# Nanobody variants against a Lactobacillales ferredoxin

The target is ferredoxin from Lactobacillales: MLCKIIPNKCIACGLCQIKAPNIFDYHDNGIVLFAKTAEEAITIPDDVPEDILEAYKACPTRAIILEK

The starting nanobody, numbered sequentially rather than by an antibody scheme, is: QVQLVETGGGLVQPGGSLRLSCTASGFTSDAKYQRWVRQAPGKGLEWLSGIFVRDGIITYADSVKGRFTISRDNAKNTLYLQMNSLQPDDTAVYFCAAFDFYDYDYGYYNNAKAYWGQGTQVTVSS

A model of the two together, with the target as the first chain:
């Protein structure tokens, strides 16, 4: 399963990092990034971890995408 | 016409405190996210804290967590930033900003419009 970020949709609220601090981080300006890679997509288990699911649900502008 | 006006900046000594205010007018529903951002000399924008007006959810950047407190007076439509334990590297122009959300669809907003204040200078120097 693929988890993607769309930085140009991000409103710099920090919610994704709070919900899933091991997965998401943010630039100084608050725009989302992944904590452990510079890529804009990571592979995750098909049984989506609860913290990632909570970050996905919390994003008000859908800057986090779950595919598959 | 939406306007955001920051006040309360100034000169403080290291270890000091300041309270910034941001008064908003010409609104906009309560479906919005308000935030504080700063820009130190020669640096890019740094997000500090935000609040979702409708549900009161608050977030902080790690760099200011425990030192800065965001709050809001809904009756005055005023956003606050209480800044404690200020140090010279907190010297910056501090901006109040907001996203106003539109086109609610199945739990998400499809559009947002950004608004910015003019900024207020905070200088921390002995």
């Amino acid at each position: 399963m693929l988890c993607k970020i769309i930085p140009n949709k991000c409103i710099a609220c920090g919610l994704c990092q709070i919900k899933a601090p091991n997965i998401f981080d943010y630039h100084d300006n608050g725009i989302v990034l992944f904590a452990k890679t510079a890529e804009e997509a990571i592979t995750i288990p098909d049984d989506v971890p609860e913290d990632i699911l909570e970050a996905y649900k919390a994003c008000p502008t859908r800057a986090i995408i779950l595919e598959k | 016409q939406v306007q955001l006006v920051e006040t309360g900046g100034g000169l403080v000594q290291p270890g000091g405190s300041l309270r910034l205010s941001c008064t908003a007018s010409g609104f906009t529903s309560d479906a919005k996210y308000q935030r504080w951002v700063r820009q130190a000399p020669g640096k890019g924008l740094e997000w500090l804290s935000g609040i979702f007006v409708r549900d009161g959810i608050i977030t902080y950047a790690d760099s200011v967590k425990g030192r800065f407190t965001i709050s809001r007076d809904n009756a005055k439509n005023t956003l606050y930033l209480q800044m404690n334990s200020l140090q010279p590297d907190d010297t910056a122009v501090y901006f109040c900003a907001a996203f106003d959300f539109y086109d609610y669809d199945y739990g998400y907003y499809n559009n947002a419009k950004a608004y910015w204040g003019q900024g207020t200078q905070v200088t921390v120097s002995s």

All structures and binding effects described here are inferred by computation, not measured.

(1) The first variant carries A112V in the binder's CDR3, where Ala112 makes no stable contact with the target. The mutation is predicted to be beneficial and is carried forward. Val112 rests against target Ile11 and Thr61, although binder Phe52 loses its contact with target Pro60. The branched side chain probably reaches a nonpolar surface that alanine is too short to cover.

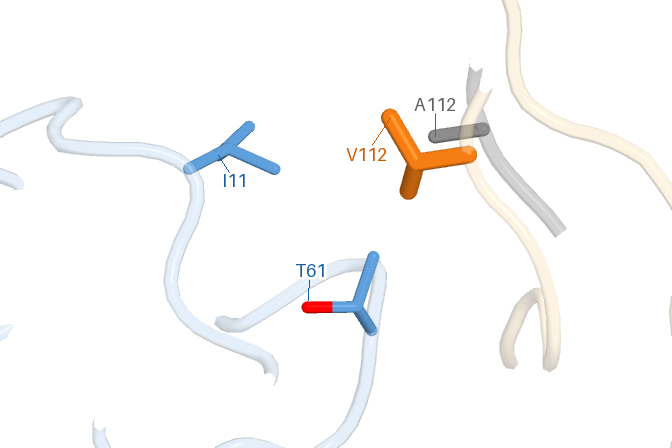
A112V is shown with the old side chain in gray, the new one in orange, and target Ile11 and Thr61 in blue. These views use one predicted model apiece and draw its polar contacts as dashes; some don't hold up in repeat predictions, and the text doesn't count them.

(2) Y108H/V112A changes binder Tyr108, which lies against target Thr61 and Arg62, and Val112, which meets target Ile11 and Thr61. Predicted affinity is much lower than for the best design so far. His108 has no stable contact and Ala112 only grazes target Ile11, while binder Phe52 regains target Pro60. Lost packing at both positions may contribute, but their shares cannot be separated.

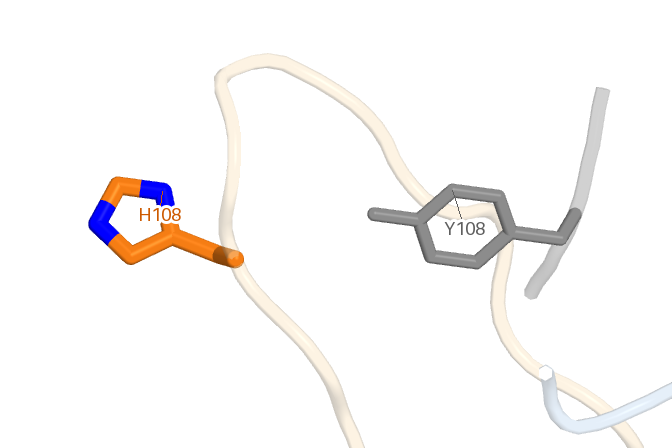
Y108H is shown with the old binder laid onto the new pose and no target residue close enough to draw.

(3) Y33L/Y106F replaces two binder tyrosines. Tyr33 in CDR1 covers target Ile11, Ala12 and Cys13 and hydrogen-bonds to the Ala12 backbone, whereas Tyr106 in CDR3 only brushes target Arg62. The pair is computed to be strongly unfavorable. The model no longer places the binder reliably. Tyr33 has more contacts to lose and is the likelier cause, though this variant does not isolate it.

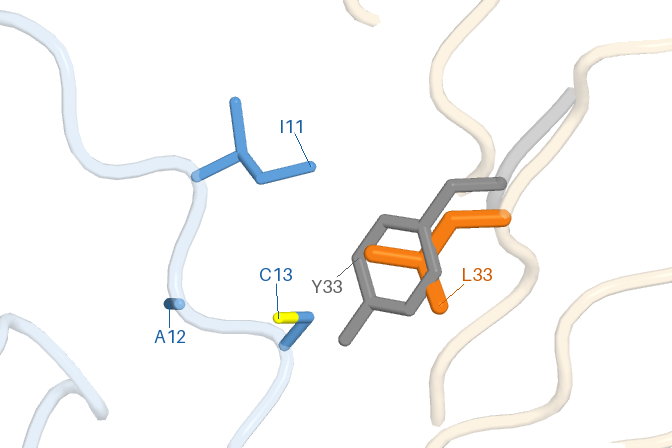
Y33L is shown beside target Ile11, Ala12 and Cys13.

(4) Y102P puts proline in place of binder Tyr102, a CDR3 residue with no persistent target contact. The change is predicted to be neutral and is not kept. Pro102 lightly touches target Pro60, and binder Phe52, Phe101 and Tyr109 gain contacts with target Pro60, Thr61 and Lys9, respectively. Binder Tyr108 leaves target Arg62, however, and Tyr109 loses its backbone hydrogen bond with target Pro60. These gains and losses may roughly cancel.

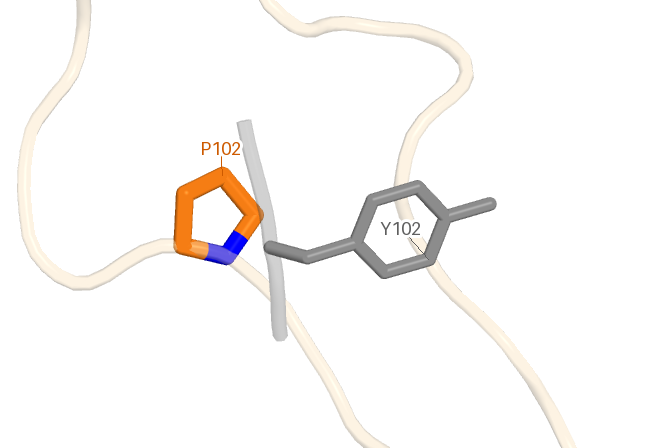
Y102P is shown with no target residue near enough to draw.

(5) Y33V alone replaces the binder tyrosine that spans target Ile11, Ala12 and Cys13 and bonds to the Ala12 backbone. By the model, this variant is far less likely to bind. No dependable binding orientation emerges. Valine is hydrophobic but has neither the ring's reach nor its hydroxyl, which suggests that nonpolar character alone is insufficient at this target loop.

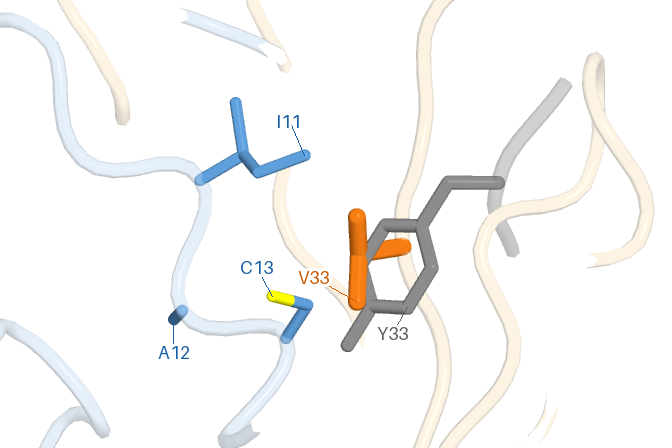
Y33V is shown with target Ile11, Ala12 and Cys13.

(6) Q34M/D100E alters binder Gln34 in CDR1 and Asp100 in CDR3, neither of which holds a stable target contact. Together the mutations are predicted to be helpful, and both join A112V in the best design so far. Neither new side chain engages the target. Binder Phe52 gains target Pro60, binder Phe101 trades Pro60 for target Thr61, and binder Val112 loses target Ile11. These contacts do not clearly explain the gain. An indirect effect on loop shape is possible, and neither mutation can be credited alone.

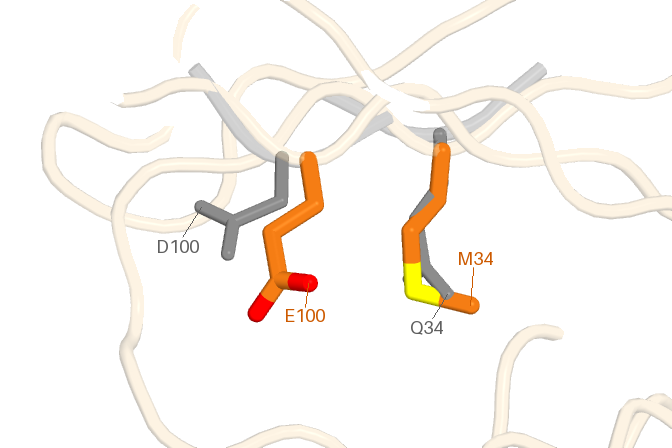
Q34M/D100E is shown with no target residue within drawing range.

(7) Y108K substitutes lysine for binder Tyr108, which at this stage leans on target Arg62. Predicted affinity is higher, and the mutation is retained. Lys108 hydrogen-bonds to the backbone of target Tyr56 and Cys59 and lies along target Tyr56, Thr61 and Arg62. Binder Asn110 and the backbone of binder Asp105 gain hydrogen bonds to Arg62, while binder Phe101 moves from Thr61 back to target Pro60. The flexible lysine probably delivers its amine to backbone carbonyls near the end of a target helix, a setting that often suits a positive hydrogen-bond donor.

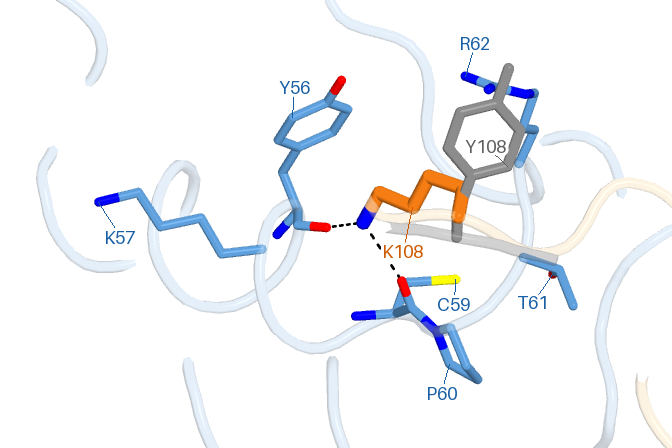
Y108K is shown among target Tyr56, Lys57, Cys59, Pro60, Thr61 and Arg62.

(8) Y33V is now made in the design containing Lys108, where binder Tyr33 still contacts target Ile11, Ala12 and Cys13. It is predicted to be highly deleterious. The binder's position becomes uncertain, so the added CDR3 hydrogen bonds apparently cannot make up for the tyrosine.

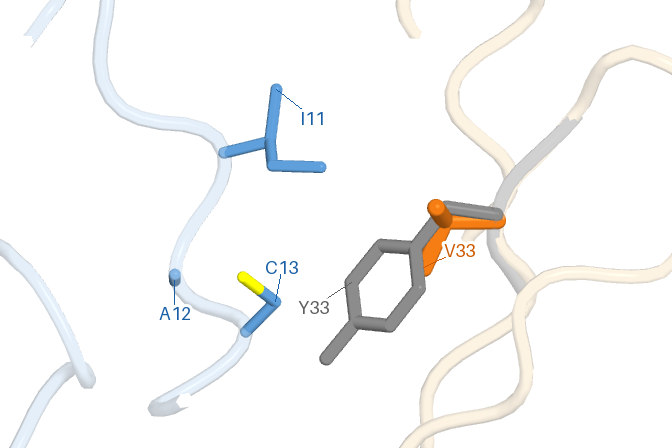
The Y33V variant is laid onto the earlier design's pose beside target Ile11, Ala12 and Cys13.

(9) K108I exchanges the binder lysine that bonds to the backbone of target Tyr56 and Cys59 for isoleucine. This is computed to be very unfavorable. Ile108 touches only target Arg62, the hydrogen bonds from binder Asp105 and Asn110 to that arginine disappear, and binder Phe101 loses target Pro60. An isoleucine side chain cannot donate hydrogen bonds, which supports the inference that lysine's polar tip matters more than its hydrocarbon stem.

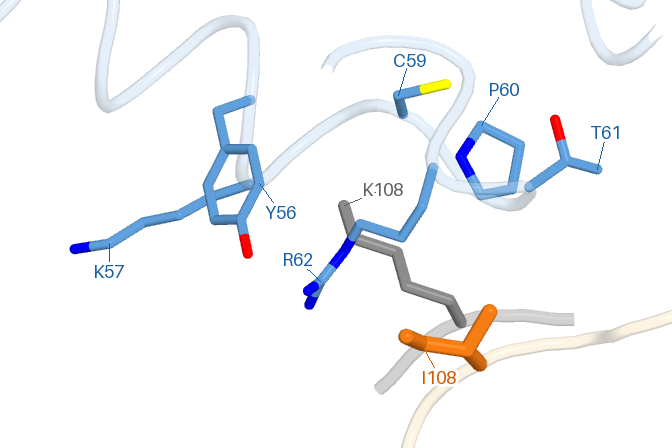
K108I is shown with target Tyr56, Lys57 and Cys59 through Arg62.

(10) Y33R introduces arginine where binder Tyr33 lies across target Ile11, Ala12 and Cys13. Predicted affinity falls far below that of the best design so far. The modelled complex is too uncertain to assign new contacts. Arginine offers length and hydrogen-bond donors, but its charge and flexibility probably suit this largely nonpolar patch poorly.

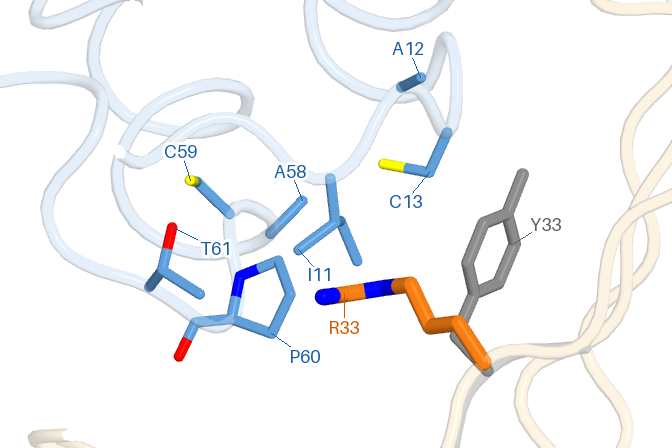
The Y33R variant is laid onto the earlier design's pose, with target Ile11 through Cys13 and Ala58 through Thr61.

(11) Y33D places aspartate at the same binder position, replacing the tyrosine that hydrogen-bonds to the backbone of target Ala12. The mutation is predicted to be very harmful. The model finds no trustworthy arrangement of the two proteins. A short carboxylate side chain would likely cover little of the loop and be costly to remove from water.

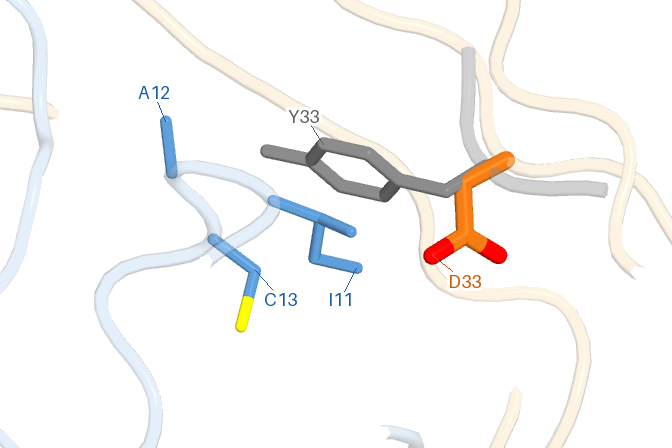
The Y33D variant is laid onto the earlier design's pose next to target Ile11, Ala12 and Cys13.

(12) F99K changes binder Phe99, a CDR3 residue whose ring sits against target Ile11. The variant is much less likely to bind, by the model. Lys99 forms a salt bridge with target Asp25, and the binder shifts on the target. The new charge pair apparently does not compensate for giving up the nonpolar contact and the original orientation.

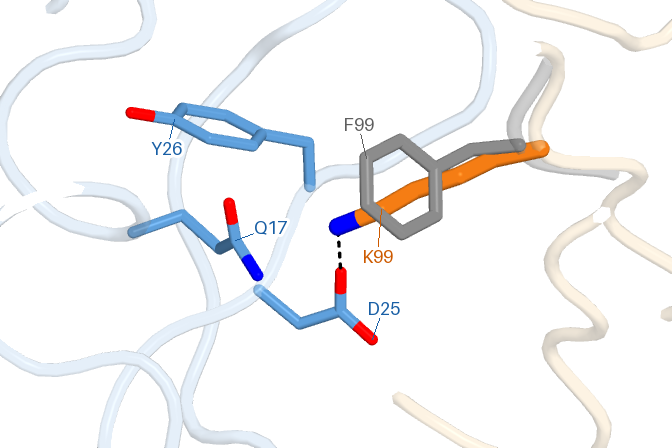
F99K is shown with the old binder laid onto the new pose, near target Gln17, Asp25 and Tyr26.

(13) F99Y/D105K alters binder Phe99, which touches target Ile11, and Asp105, which holds target Arg62 through a salt bridge and a hydrogen bond from its own backbone. The combination is predicted to be strongly deleterious. Tyr99 keeps the Ile11 contact, but Lys105 has no lasting partner. Binder Trp47 also loses target Gly14, and binder Lys108 loses target Thr61. Charge reversal beside Arg62 is a plausible cause, although a cost from the added hydroxyl cannot be excluded.

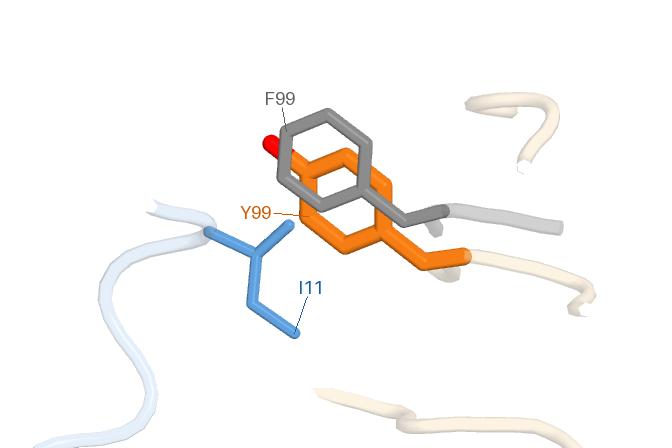
F99Y is shown beside target Ile11.

(14) K108H/Y109T replaces binder Lys108, bonded to the backbone of target Tyr56 and Cys59, and Tyr109, which shares a backbone-to-backbone hydrogen bond with target Pro60. Predicted affinity is about the same, and the best design so far is unchanged. His108 bonds to the backbone of target Lys57 and Cys59 and touches Pro60 and Arg62. Thr109 preserves the Pro60 bond, while binder Asp105 and Asn110 lose their hydrogen bonds to Arg62. Histidine seems able to stand in as a donor here. It makes no such bonds in variant 2, so its fit probably depends on the surrounding residues.

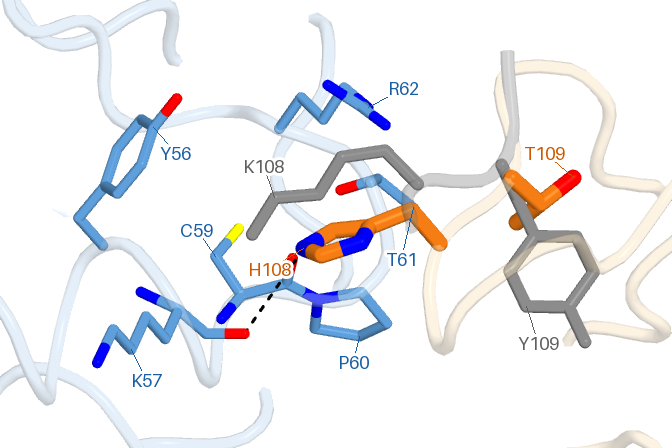
K108H/Y109T is shown with target Tyr56, Lys57 and Cys59 through Arg62.

(15) Y33V/Y109N changes binder Tyr33, which covers target Ile11 through Cys13, and Tyr109, whose backbone bonds to target Pro60. The pair is computed to be highly unfavorable. The binder cannot be positioned with confidence. Y33V alone has the same effect in variant 8, so this result says little about Asn109.

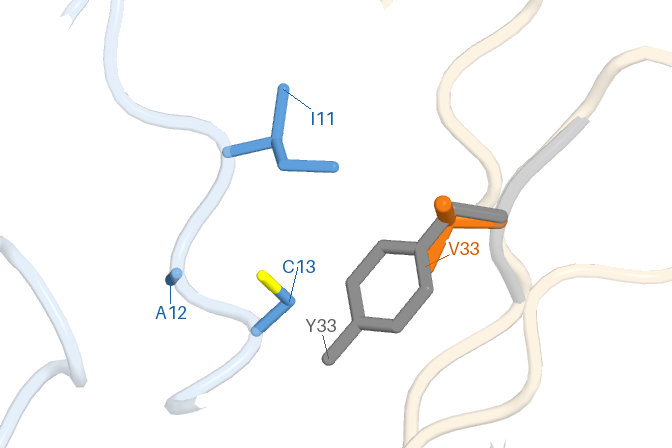
Y33V is shown with the variant laid onto the earlier design's pose, alongside target Ile11, Ala12 and Cys13.

(16) F52T puts threonine in place of binder Phe52 in CDR2, which nestles among target Ile11, Cys13, Leu15 and Pro60. Predicted affinity is far lower. No reliable complex is obtained. The phenyl ring bridges two separate stretches of the target chain, and a small, polar threonine probably cannot fill that space.

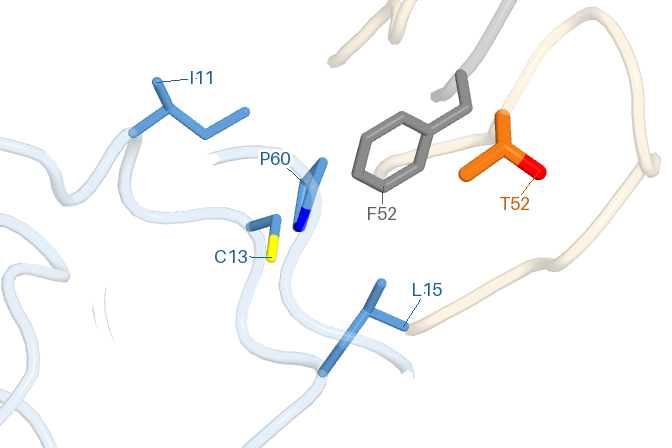
F52T is shown with target Ile11, Cys13, Leu15 and Pro60.

(17) Y33T substitutes threonine for binder Tyr33, with its contacts to target Ile11 through Cys13 and its hydrogen bond to the Ala12 backbone. The change is predicted to be severely harmful. The binding geometry is again unresolved. Threonine keeps a hydroxyl, but presumably holds it too close to the main chain and has no ring to cover the loop.

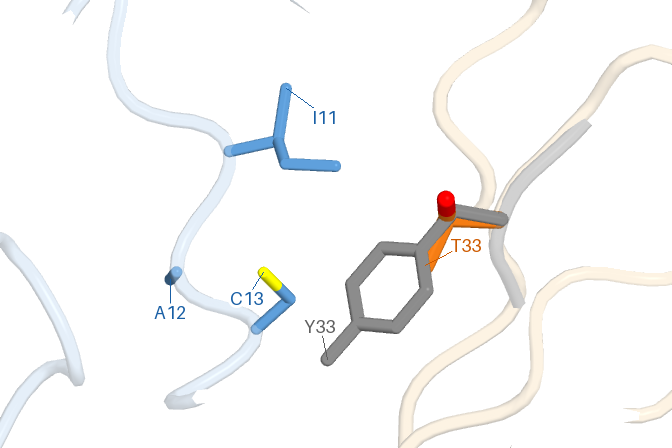
The Y33T variant is laid onto the earlier design's pose, with target Ile11, Ala12 and Cys13.

The best design overall is variant 7, which carries Q34M/D100E/Y108K/A112V. Its interface is modelled with confidence, and its predicted affinity is much higher than that of the starting design.

Its sequence is: QVQLVETGGGLVQPGGSLRLSCTASGFTSDAKYMRWVRQAPGKGLEWLSGIFVRDGIITYADSVKGRFTISRDNAKNTLYLQMNSLQPDDTAVYFCAAFEFYDYDYGKYNNVKAYWGQGTQVTVSS

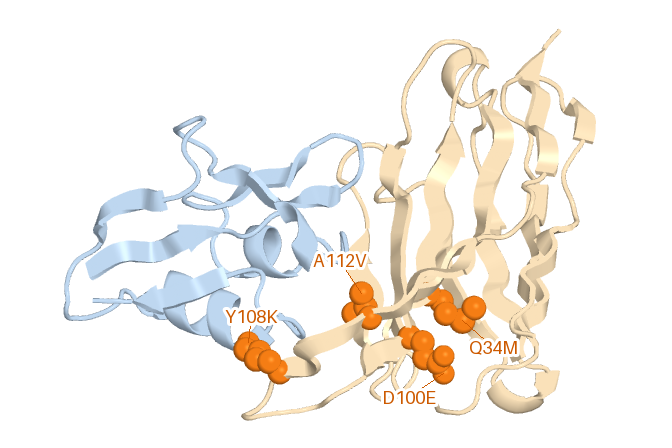
The whole final complex is shown with the target in pale blue, the binder in pale orange, and side chains that differ from the start as orange spheres.

Against this ferredoxin, the predictions favor aromatic binder side chains around the target loop from Ile11 to Cys13. Binder Tyr33 supplies both a ring and a hydrogen bond to the target backbone, Phe52 bridges to target Leu15 and Pro60, and Phe99 and Phe101 add contact with target Ile11. No other aromatic residue is tested at position 33, so the roles of ring and hydroxyl remain unseparated. Binder Trp47, Thr59 and Asp62 also form hydrogen bonds at the interface but are never varied.

Along target Tyr56 to Arg62, the predictions favor polar contacts from CDR3. Binder position 108 does best with a donor that reaches the target backbone, either lysine or, in a suitable context, histidine. An acidic residue at binder position 105 complements target Arg62, and valine is preferred to alanine at binder position 112. Binder Met34 and Glu100 are favored as a pair, while positions 102 and 109 appear more tolerant of change. The predictions argue against aliphatic, small polar or charged residues at binder position 33, threonine at 52, lysine at 99 and isoleucine at 108, and, less certainly, against a positive charge at 105.